# Redesigning a minibinder for cobyric acid synthase

The target is the GATase cobBQ-type domain of cobyric acid synthase from Chloroflexus aurantiacus.

Target sequence: GLIIAVIRLPTIANFDDFDPLAREPGVVVRYIDHPLELTGAAAVILPGVKHTLAARHWLHERGFDNALREFTGAIVGICGGYQLLGERISDPLAVEGSGGEAAGLGLLPIETIFTTAKQTTQTIACAQVPWAGNEPLQGYEIHMGQSYRRGEAPAFLRIIQRGNTPTSADDGCISSDGRVWGCYLHGIFANDTF

Starting binder sequence: DKYLKLTEEEREHANDLLIRYVEYMNTGDKSIISPEEIAEVHRFLEQAREYGASPEGKERLNRHIREVLQ

Co-folded model of the target and the binder:
Amino acid sequence: GLIIAVIRLPTIANFDDFDPLAREPGVVVRYIDHPLELTGAAAVILPGVKHTLAARHWLHERGFDNALREFTGAIVGICGGYQLLGERISDPLAVEGSGGEAAGLGLLPIETIFTTAKQTTQTIACAQVPWAGNEPLQGYEIHMGQSYRRGEAPAFLRIIQRGNTPTSADDGCISSDGRVWGCYLHGIFANDTF
Amino acid sequence: DKYLKLTEEEREHANDLLIRYVEYMNTGDKSIISPEEIAEVHRFLEQAREYGASPEGKERLNRHIREVLQ
């Protein structure tokens, strides 16, 4: 079947995000902590984490930088995992504790700045890519960092409702070839049409 | 600790600027933040980058990593 690797980052925030994938017929979810375990996987997922700058350091120390840049399958980041895919991660107010700035993996043209603003909402969104269909996607947003896309990079999601309030906002990013993408929407894999 | 010795009022001001900066970068709405405020954000981010590159900043990150990965 289809192998989807999930990187076992330290301080993973939402382990249950990937349970729906493990239940799909023909899908095998492999939790990995070494780059060689990417062999044979069709996709790799960077999950949400509580401490993004620490996770970035861990990825470097474990040898994932080059492995991810060379990986030819899909690369997906959720929340903190999405932040890691970007070009730069800044914590100028030491919100996560360390402060400072680090280069991201450079796989998506985004930058992330940590602030004390916390987004905690139930959210409805639509994917802005043709392969994901037109059905609304349900999930929730829980994050401290805020990201912006560089240049004309396309957003992955259009947020259409937060709580009970209709809205229109972009979330996430997708690479020009469609292979690398991410967003802040937790629970996106629980949507049956996705 | 030399990292950004800010009063609570100064931290709240910086946080507000950073939130508005990101919103501006995402929407292109120039009414959200002035050019002077954008320059202030850029100086603040540069200070954070310089600190992160310094020996003190690197030690702060290493300490944080040890605490997190314990």
């Amino acid at each position: 079947g289809l192998i989807i690797a999930v990187i076992r980052l330290p301080t993973i925030a939402n382990f249950d995000d990937f349970d729906p994938l493990a239940r799909e017929p023909g899908v095998v979810v492999r939790y990995i902590d070494h780059p060689l375990e990417l062999t044979g996987a069709a996709a790799v997922i960077l999950p949400g984490v509580k401490h993004t700058l620490a996770a970035r350091h861990w990825l470097h120390e474990r040898g994932f930088d080059n492995a991810l840049r060379e990986f030819t399958g899909a690369i997906v980041g959720i929340c903190g995992g999405y932040q890691l895919l970007g070009e730069r991660i800044s914590d100028p107010l030491a919100v996560e504790g360390s402060g400072g700035e680090a280069a991201g993996l450079g796989l998506l043209p985004i930058e992330t700045i940590f602030t004390t603003a916390k987004q905690t909402t139930q959210t409805i969104a639509c994917a802005q890519v043709p392969w994901a269909g037109n059905e609304p996607l349900q999930g929730y947003e829980i994050h401290m960092g805020q990201s912006y896309r560089r240049g004309e990079a396309p957003a992955f999601l259009r947020i259409i409702q937060r709580g009970n309030t209709p809205t229109s906002a972009d979330d996430g990013c997708i690479s020009s070839d469609g292979r690398v993408w991410g967003c802040y929407l937790h629970g996106i894999f629980a949507n049956d049409t996705f | 600790d030399k990292y950004l010795k800010l009063t609570e009022e100064e931290r709240e001001h910086a946080n507000d600027l950073l939130i508005r900066y990101v919103e501006y970068m995402n929407t292109g709405d120039k009414s959200i933040i002035s050019p002077e405020e954008i320059a202030e954000v850029h100086r603040f981010l540069e200070q954070a980058r310089e600190y992160g590159a310094s020996p003190e900043g690197k030690e702060r990150l290493n300490r944080h990593i040890r605490e997190v990965l314990q």

Every structure and binding effect described here is predicted by computation rather than measured.

## R60T/H64Y

The first mutant, R60T/H64Y, leaves predicted affinity about the same. In binder helix 3, Thr60 loses the arginine's hydrogen bonds to the backbone of target Gly97 and Ser98. Tyr64 keeps the histidine's bond to the target's Glu96 backbone and adds one to His51, so gains may offset losses. The starting design remains the parent, the best design so far and the basis for the next mutant.

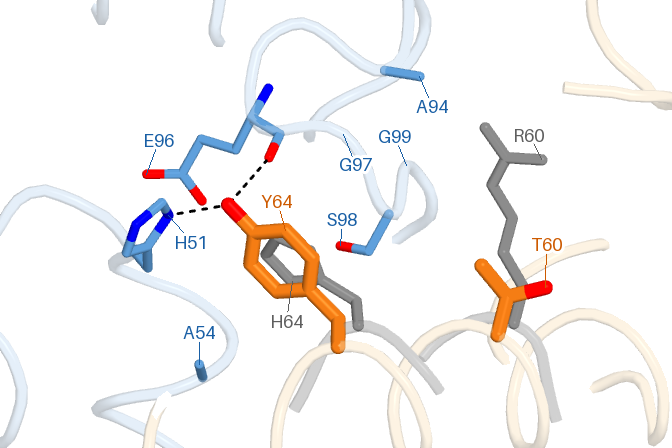
H64Y and R60T, with old side chains in gray, new ones in orange, and target residues including His51, Glu96 and Ser98 in blue. Each close-up shows one of several predicted models, with close polar atoms joined by dashes; the discussion ignores those that don't recur across predictions.

## Y3R/N15S/M25K/I65V

The predicted effect of Y3R/N15S/M25K/I65V is neutral, so the parent stays. Tyr3, in the binder's opening loop, lies against the target loop around Pro92 and hydrogen-bonds to its backbone, whereas Arg3 finds no lasting partner. Ser15 and Lys25 in helix 1 and Val65 in helix 3 preserve most of the old contacts. New packing elsewhere, including binder Leu69 against target Trp58, may compensate.

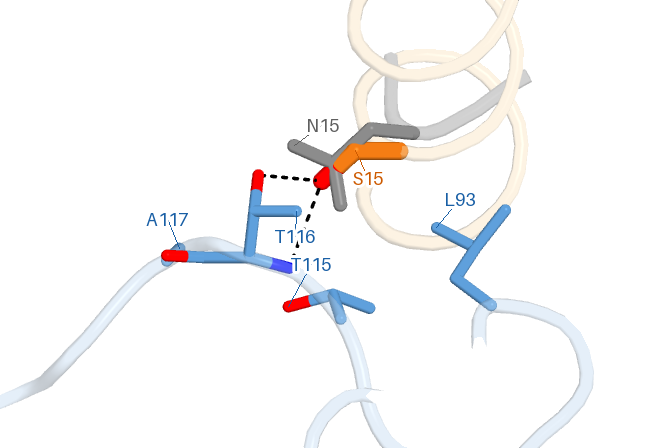
N15S beside target Leu93, Thr115 and Thr116.

## Y3V/I19T/V22T/L69W

With Y3V/I19T/V22T/L69W, predicted affinity decreases slightly, and the mutant is dropped. Val3 cannot make the tyrosine's hydrogen bonds, and the threonines in helix 1 loosen contact with target Thr115, Ala117 and Tyr148. Trp69, at the end of helix 3, covers more of the target than leucine does, but apparently too little to repay those losses.

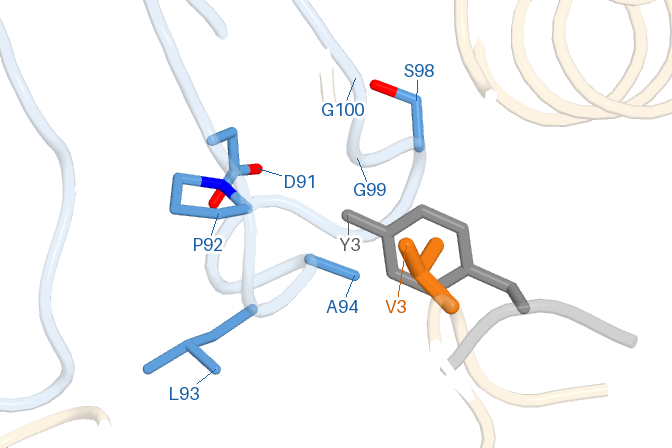
Y3V with target Asp91, Pro92, Ala94 and Gly100.

## N26T/F44W/L45W/R60W

N26T/F44W/L45W/R60W is far inferior by the score and is discarded. No reliable bound structure emerges, so its contacts are unknown. In the parent, Phe44 and Leu45 of helix 2 both rest against target Pro92, and tryptophans might overcrowd that spot. Losing the hydrogen bonds from binder Asn26 and Arg60 to the target backbone could also contribute.

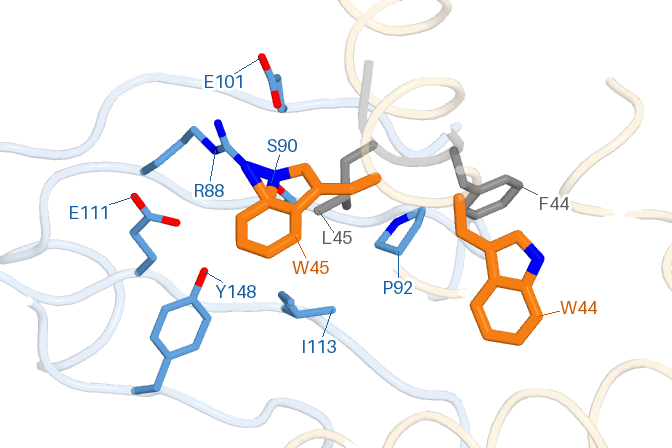
L45W and F44W near target Pro92, Glu101 and Ile113.

## L61Y/H64F

L61Y/H64F is about level with the parent by the score and is not kept. In helix 3, Tyr61 only grazes the target, much as leucine does. Phe64 still lies against target His51, Gly97 and Ser98, but its ring cannot donate the histidine's hydrogen bond to the Glu96 backbone. That bond seems dispensable here.

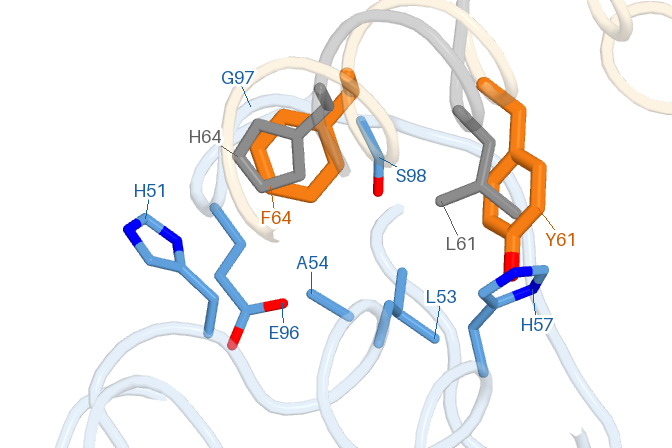
H64F and L61Y among target His51, Leu53, Glu96 and Ser98.

## L6W/A14I

Predicted affinity holds steady with L6W/A14I, and the parent is unchanged. Trp6 in the opening loop and Ile14 in helix 1 both turn a glancing contact with target Leu93 into real packing. Several binder residues already surround that leucine, so further hydrophobic cover may have little to add.

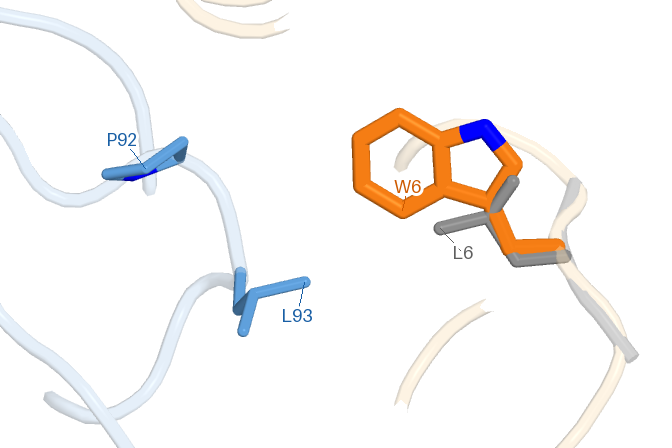
L6W next to target Pro92 and Leu93.

## K5G/G52N/R60Y/V68K

K5G/G52N/R60Y/V68K has essentially no predicted effect and is set aside. Binder position 5 makes no stable target contact, and position 52 in helix 2 stays at the fringe. Tyr60 retains a hydrogen bond to the backbone of target Gly97, though not Ser98. Lys68 takes over the valine's packing against target His51 and Ala54, presumably using the hydrocarbon part of its side chain.

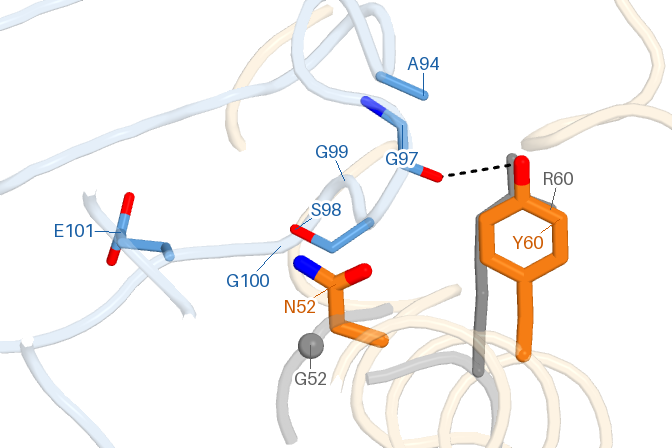
R60Y and G52N along target Gly97, Ser98, Gly100 and Glu101.

## L61I/H64S

Predicted affinity increases with L61I/H64S, which becomes the new parent. Where Leu61 hardly reaches the target, Ile61 settles against its Gly99 and Gly100. Ser64 keeps only the contact with target Ser98, and binder Leu69 gains packing against target Ala54 and His57.

Glycines leave their backbone open to close approach, and a smaller residue at binder position 64 may help helix 3 fit there. The gain comes even though binder Arg60 loses its hydrogen bonds, and it cannot be assigned to either mutation alone.

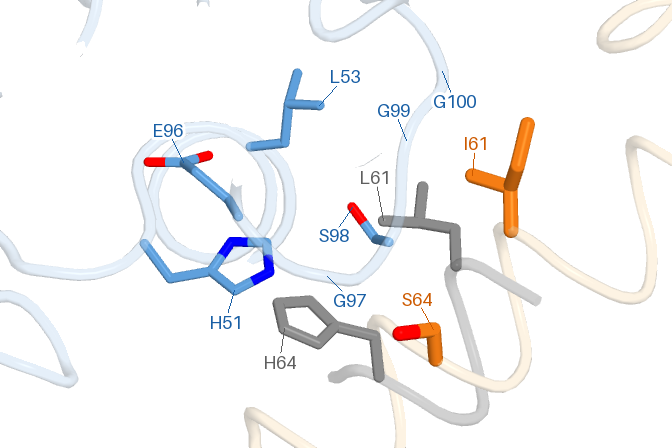
H64S and L61I facing target His51, Ser98, Gly99 and Gly100.

## A48K/L69I

The predicted effect of A48K/L69I is negative, so neither mutation is kept. Lys48 in helix 2 still meets target Pro92, while Ile69 loses the leucine's contact with target Pro10. Binder Tyr3 also pulls away from target Leu93, Ala94 and Gly99. A long, charged side chain beside Pro92 may disturb that packing, though the change at position 69 could matter as much.

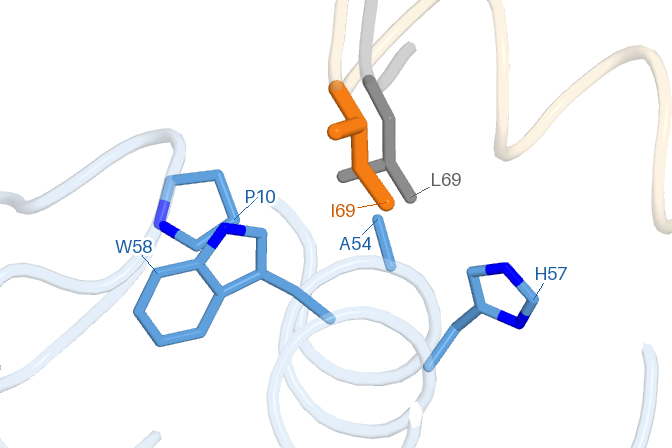
L69I with target Pro10, Ala54, His57 and Trp58.

## L18Q/I61F

Predicted affinity decreases sharply for L18Q/I61F, and the parent stands. The mutant cannot be placed on the target with confidence. In the parent, Leu18 of helix 1 sits against target Leu93 and Ile113, a hydrophobic setting that probably suits a polar amide poorly. Phe61 may also upset the fit against the target's glycines.

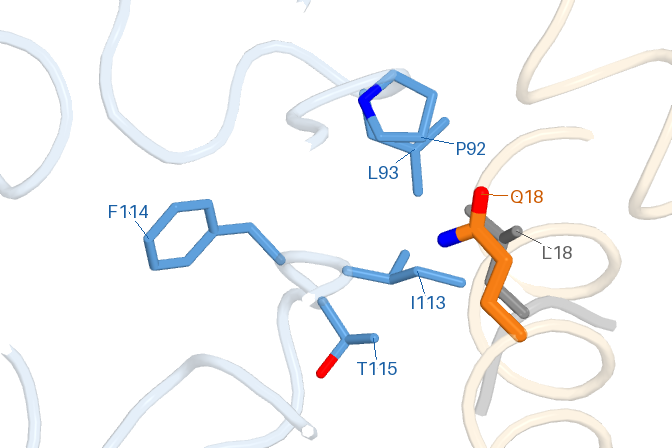
L18Q near target Pro92, Leu93 and Ile113.

## R11F/R60F

R11F/R60F is slightly superior by the score and takes over as the parent. In helix 1, Phe11 gives up the arginine's hydrogen bond to the target's Leu93 backbone but extends its packing to Val95 and Thr116. Phe60 rests on target Ser98, which Arg60 only brushes in the outgoing parent. Flat rings may cover these loops a little better than flexible, charged chains.

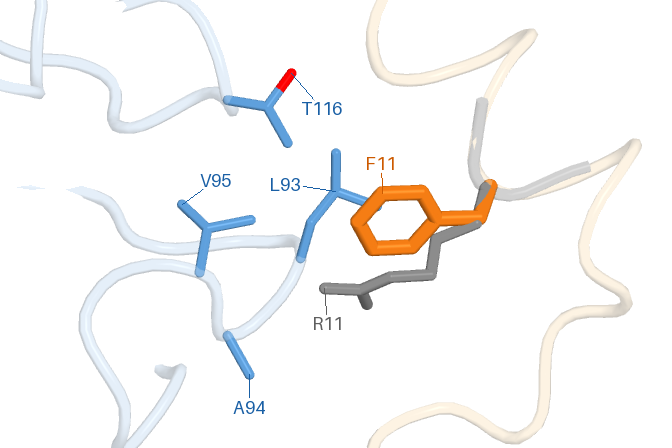
R11F beside target Leu93, Val95 and Thr116.

## N15S/F44L

N15S/F44L decreases predicted affinity and is rejected. Ser15 still hydrogen-bonds to the side chain of target Thr116, but loses the asparagine's bond to that residue's backbone and its contact with Leu93. Leu44 no longer reaches target Pro92. Since N15S appeared earlier in a neutral mutant, suspicion leans toward the missing ring at position 44, although neither mutation is tested alone.

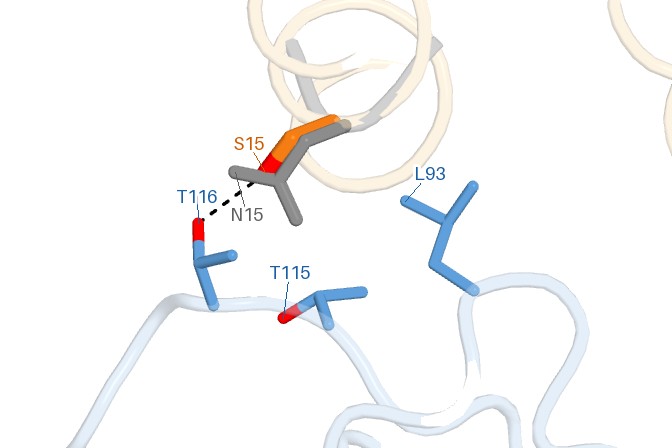
N15S with target Leu93, Thr115 and Thr116.

## I61Y/V68I

For I61Y/V68I, the predicted effect is negligible, and the parent is retained. Tyr61 keeps the packing on target Gly99 and Gly100 and adds Ser98, while Ile68 meets target His51 and Ala54 just as valine does. Binder Leu69 loses touch with target Trp58. Both larger side chains seem to fit, with no clear net benefit.

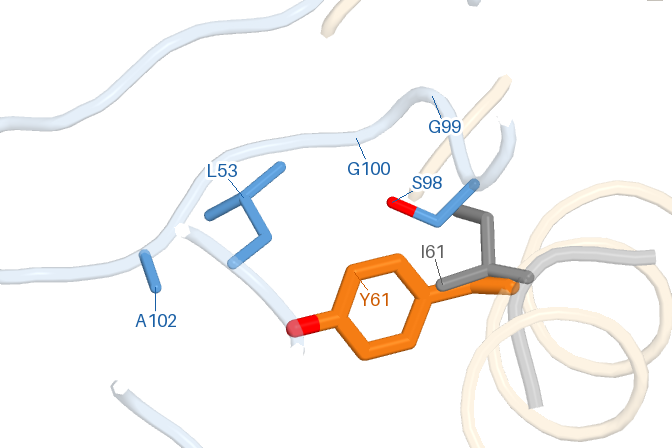
I61Y alongside target Ser98, Gly99 and Gly100.

## F11R/Y21W/I61Y/S64F

F11R/Y21W/I61Y/S64F has a strongly negative predicted effect and goes no further. Phe64 leaves target Ser98 for Thr11, His51 and Ala54, while Tyr61 now packs against target Leu53, Ala54 and His57. This suggests that helix 3 shifts to accommodate the rings.

The same pair was tolerated in the starting design, however, so any crowding must depend on context. Helix 1 also suffers, as Arg11 covers less than phenylalanine and Trp21 only skims target Ile113 and Tyr148.

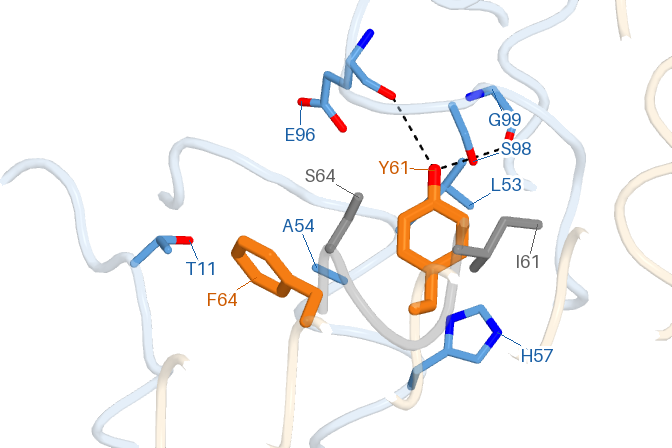
I61Y and S64F near target Thr11, Ala54, His57 and Ser98, with the old binder laid onto the new pose.

## E23D/S64A

E23D/S64A roughly ties with the parent by the score and is not adopted. Neither glutamate nor aspartate at position 23 in helix 1 holds a target contact. Ala64 sits on target Ser98 as serine does, which suggests that the binder has little need for a hydroxyl there.

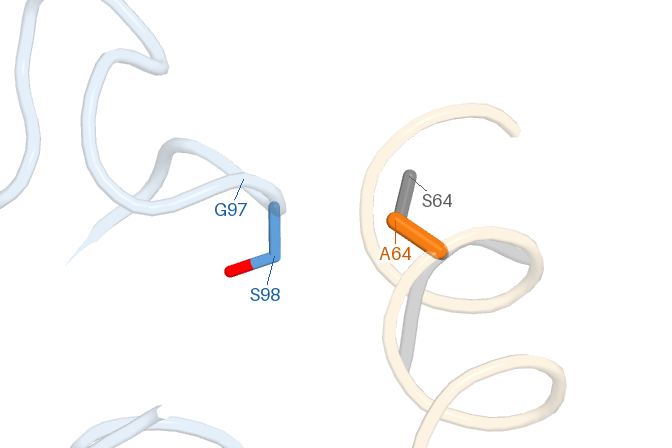
S64A next to target Gly97 and Ser98.

## F11R/V22I/R49A/I65V

Predicted affinity decreases greatly with F11R/V22I/R49A/I65V, leaving the parent in place. In helix 2, Ala49 removes a positive charge near target Arg88, but also the salt bridge to target Glu101. Ile22 in helix 1 loses target Tyr148, and Arg11 loses target Val95 and Thr116. Val65 keeps its partners, yet binder Phe60 and Ile61 come away from the target's glycine-rich loop. These scattered losses probably add up.

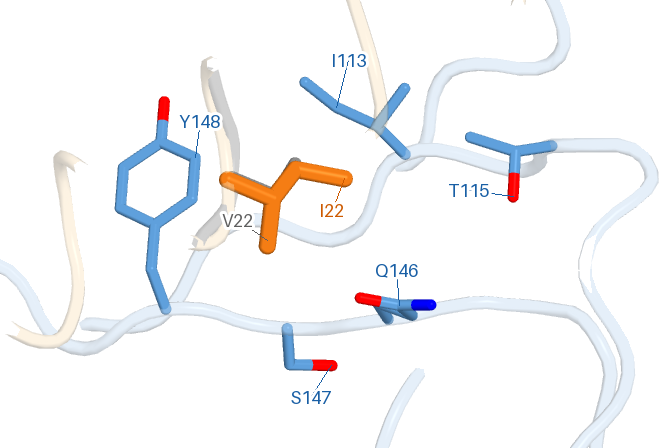
V22I among target Ile113, Gln146 and Tyr148.

## G52D/I61Y/S64A/V68I

The predicted effect of G52D/I61Y/S64A/V68I is positive, making it the new parent. Tyr61 spreads across target Ser98, Gly99 and Gly100, while Ala64 and Ile68 keep their predecessors' contacts. Asp52 comes just within reach of target Gly100 and Glu101.

The helix 3 mutations all appeared in neutral mutants of the same parent, so the gain may come from combining them or from Asp52. The contacts alone do not explain it.

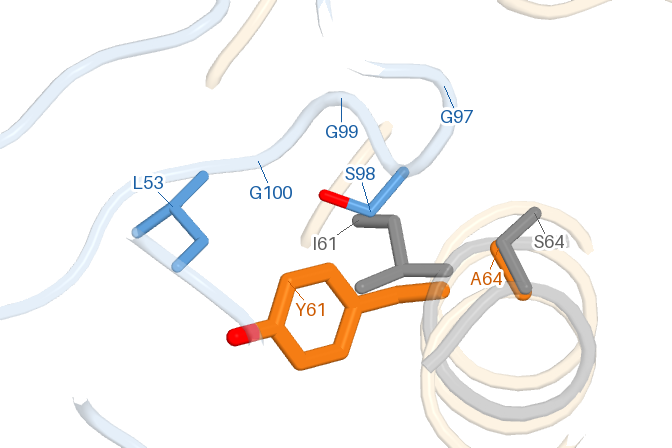
I61Y and S64A facing target Gly97, Ser98, Gly99 and Gly100.

## Y3F/Y61S

By the score, Y3F/Y61S is far inferior, and both tyrosines stay. Phe3 preserves the ring's packing but loses the hydrogen bond to the backbone of target Gly100. Ser61 gains a bond to the target's Ser98 backbone while giving up the packing from Ser98 to Gly100. Harsher mutations at position 3 accompanied little or no loss earlier, which points tentatively to Y61S as the larger cost.

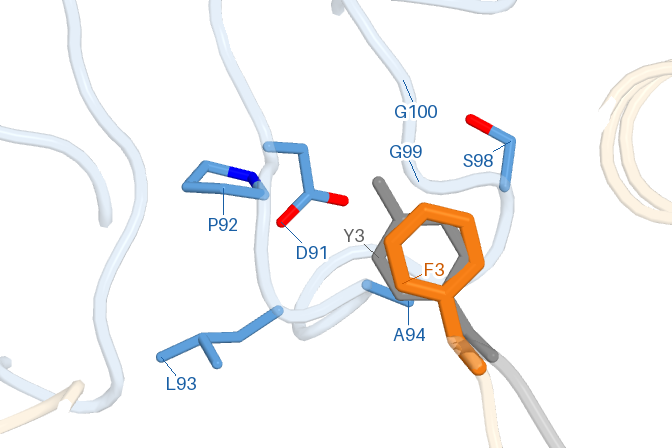
Y3F with target Pro92, Leu93, Gly99 and Gly100.

## L18I/D52N

L18I/D52N decreases predicted affinity and is not carried forward. Ile18 keeps target Ile113 but trades Leu93 for Thr115, and binder Tyr21 loses its own contact with Ile113. Asn52 packs more closely on target Gly100. Isoleucine's branch near the backbone may fit this patch less well, though the lost charge at position 52 could also be responsible.

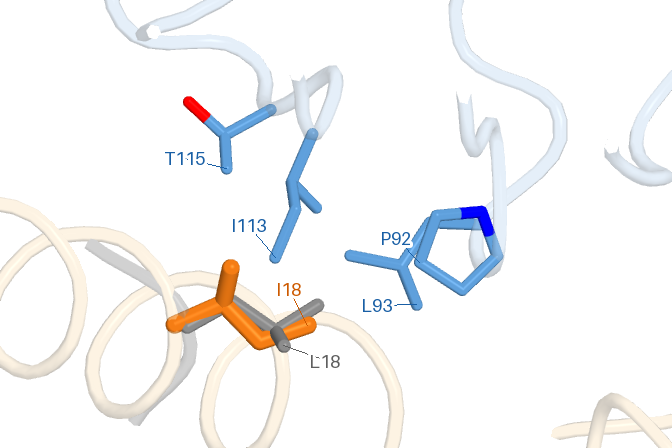
L18I amid target Leu93, Ile113 and Thr115.

## What this target wants from a binder

The best design overall is R11F/G52D/R60F/L61Y/H64A/V68I relative to the start. It is far superior to the starting design by the score, and its interface is predicted with moderate confidence.

Final binder sequence: DKYLKLTEEEFEHANDLLIRYVEYMNTGDKSIISPEEIAEVHRFLEQAREYDASPEGKEFYNRAIREILQ

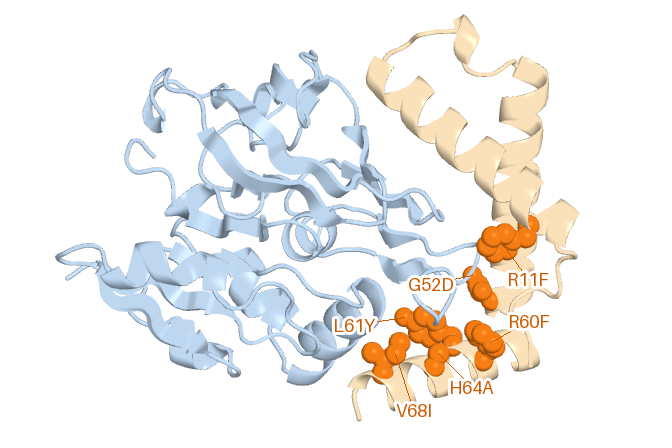
The whole final complex, with the target in pale blue, the binder in pale orange, and side chains that differ from the start as orange spheres.

The predictions favor hydrophobic cover for target Pro92, Leu93 and Ile113, supplied by binder Leu18, Phe44 and their neighbors, with Phe11 extending it toward target Thr116. Binder Ile19, Val22 and Met25 continue the packing along helix 1. Polar contacts border this patch: binder Tyr3, Asn15 and Asn26 hydrogen-bond to target Gly100, Thr116 and Ser147 respectively, and binder Arg49 pairs with target Glu101.

Against the target's glycine-rich loop, the predictions favor close packing over added hydrogen bonds. The best combination has aromatic rings at binder positions 60 and 61 beside a small residue at 64. Aliphatic side chains at 65, 68 and 69 then cover the target helix around Ala54.

The predictions disfavor mutants with glutamine or isoleucine at binder position 18, leucine at 44, tryptophans at both 44 and 45, lysine at 48, alanine at 49, or serine at 61. Paired rings at 61 and 64 look risky once the surrounding residues have changed. Each of these mutations came with others, so they are warnings about combinations more than verdicts on single residues.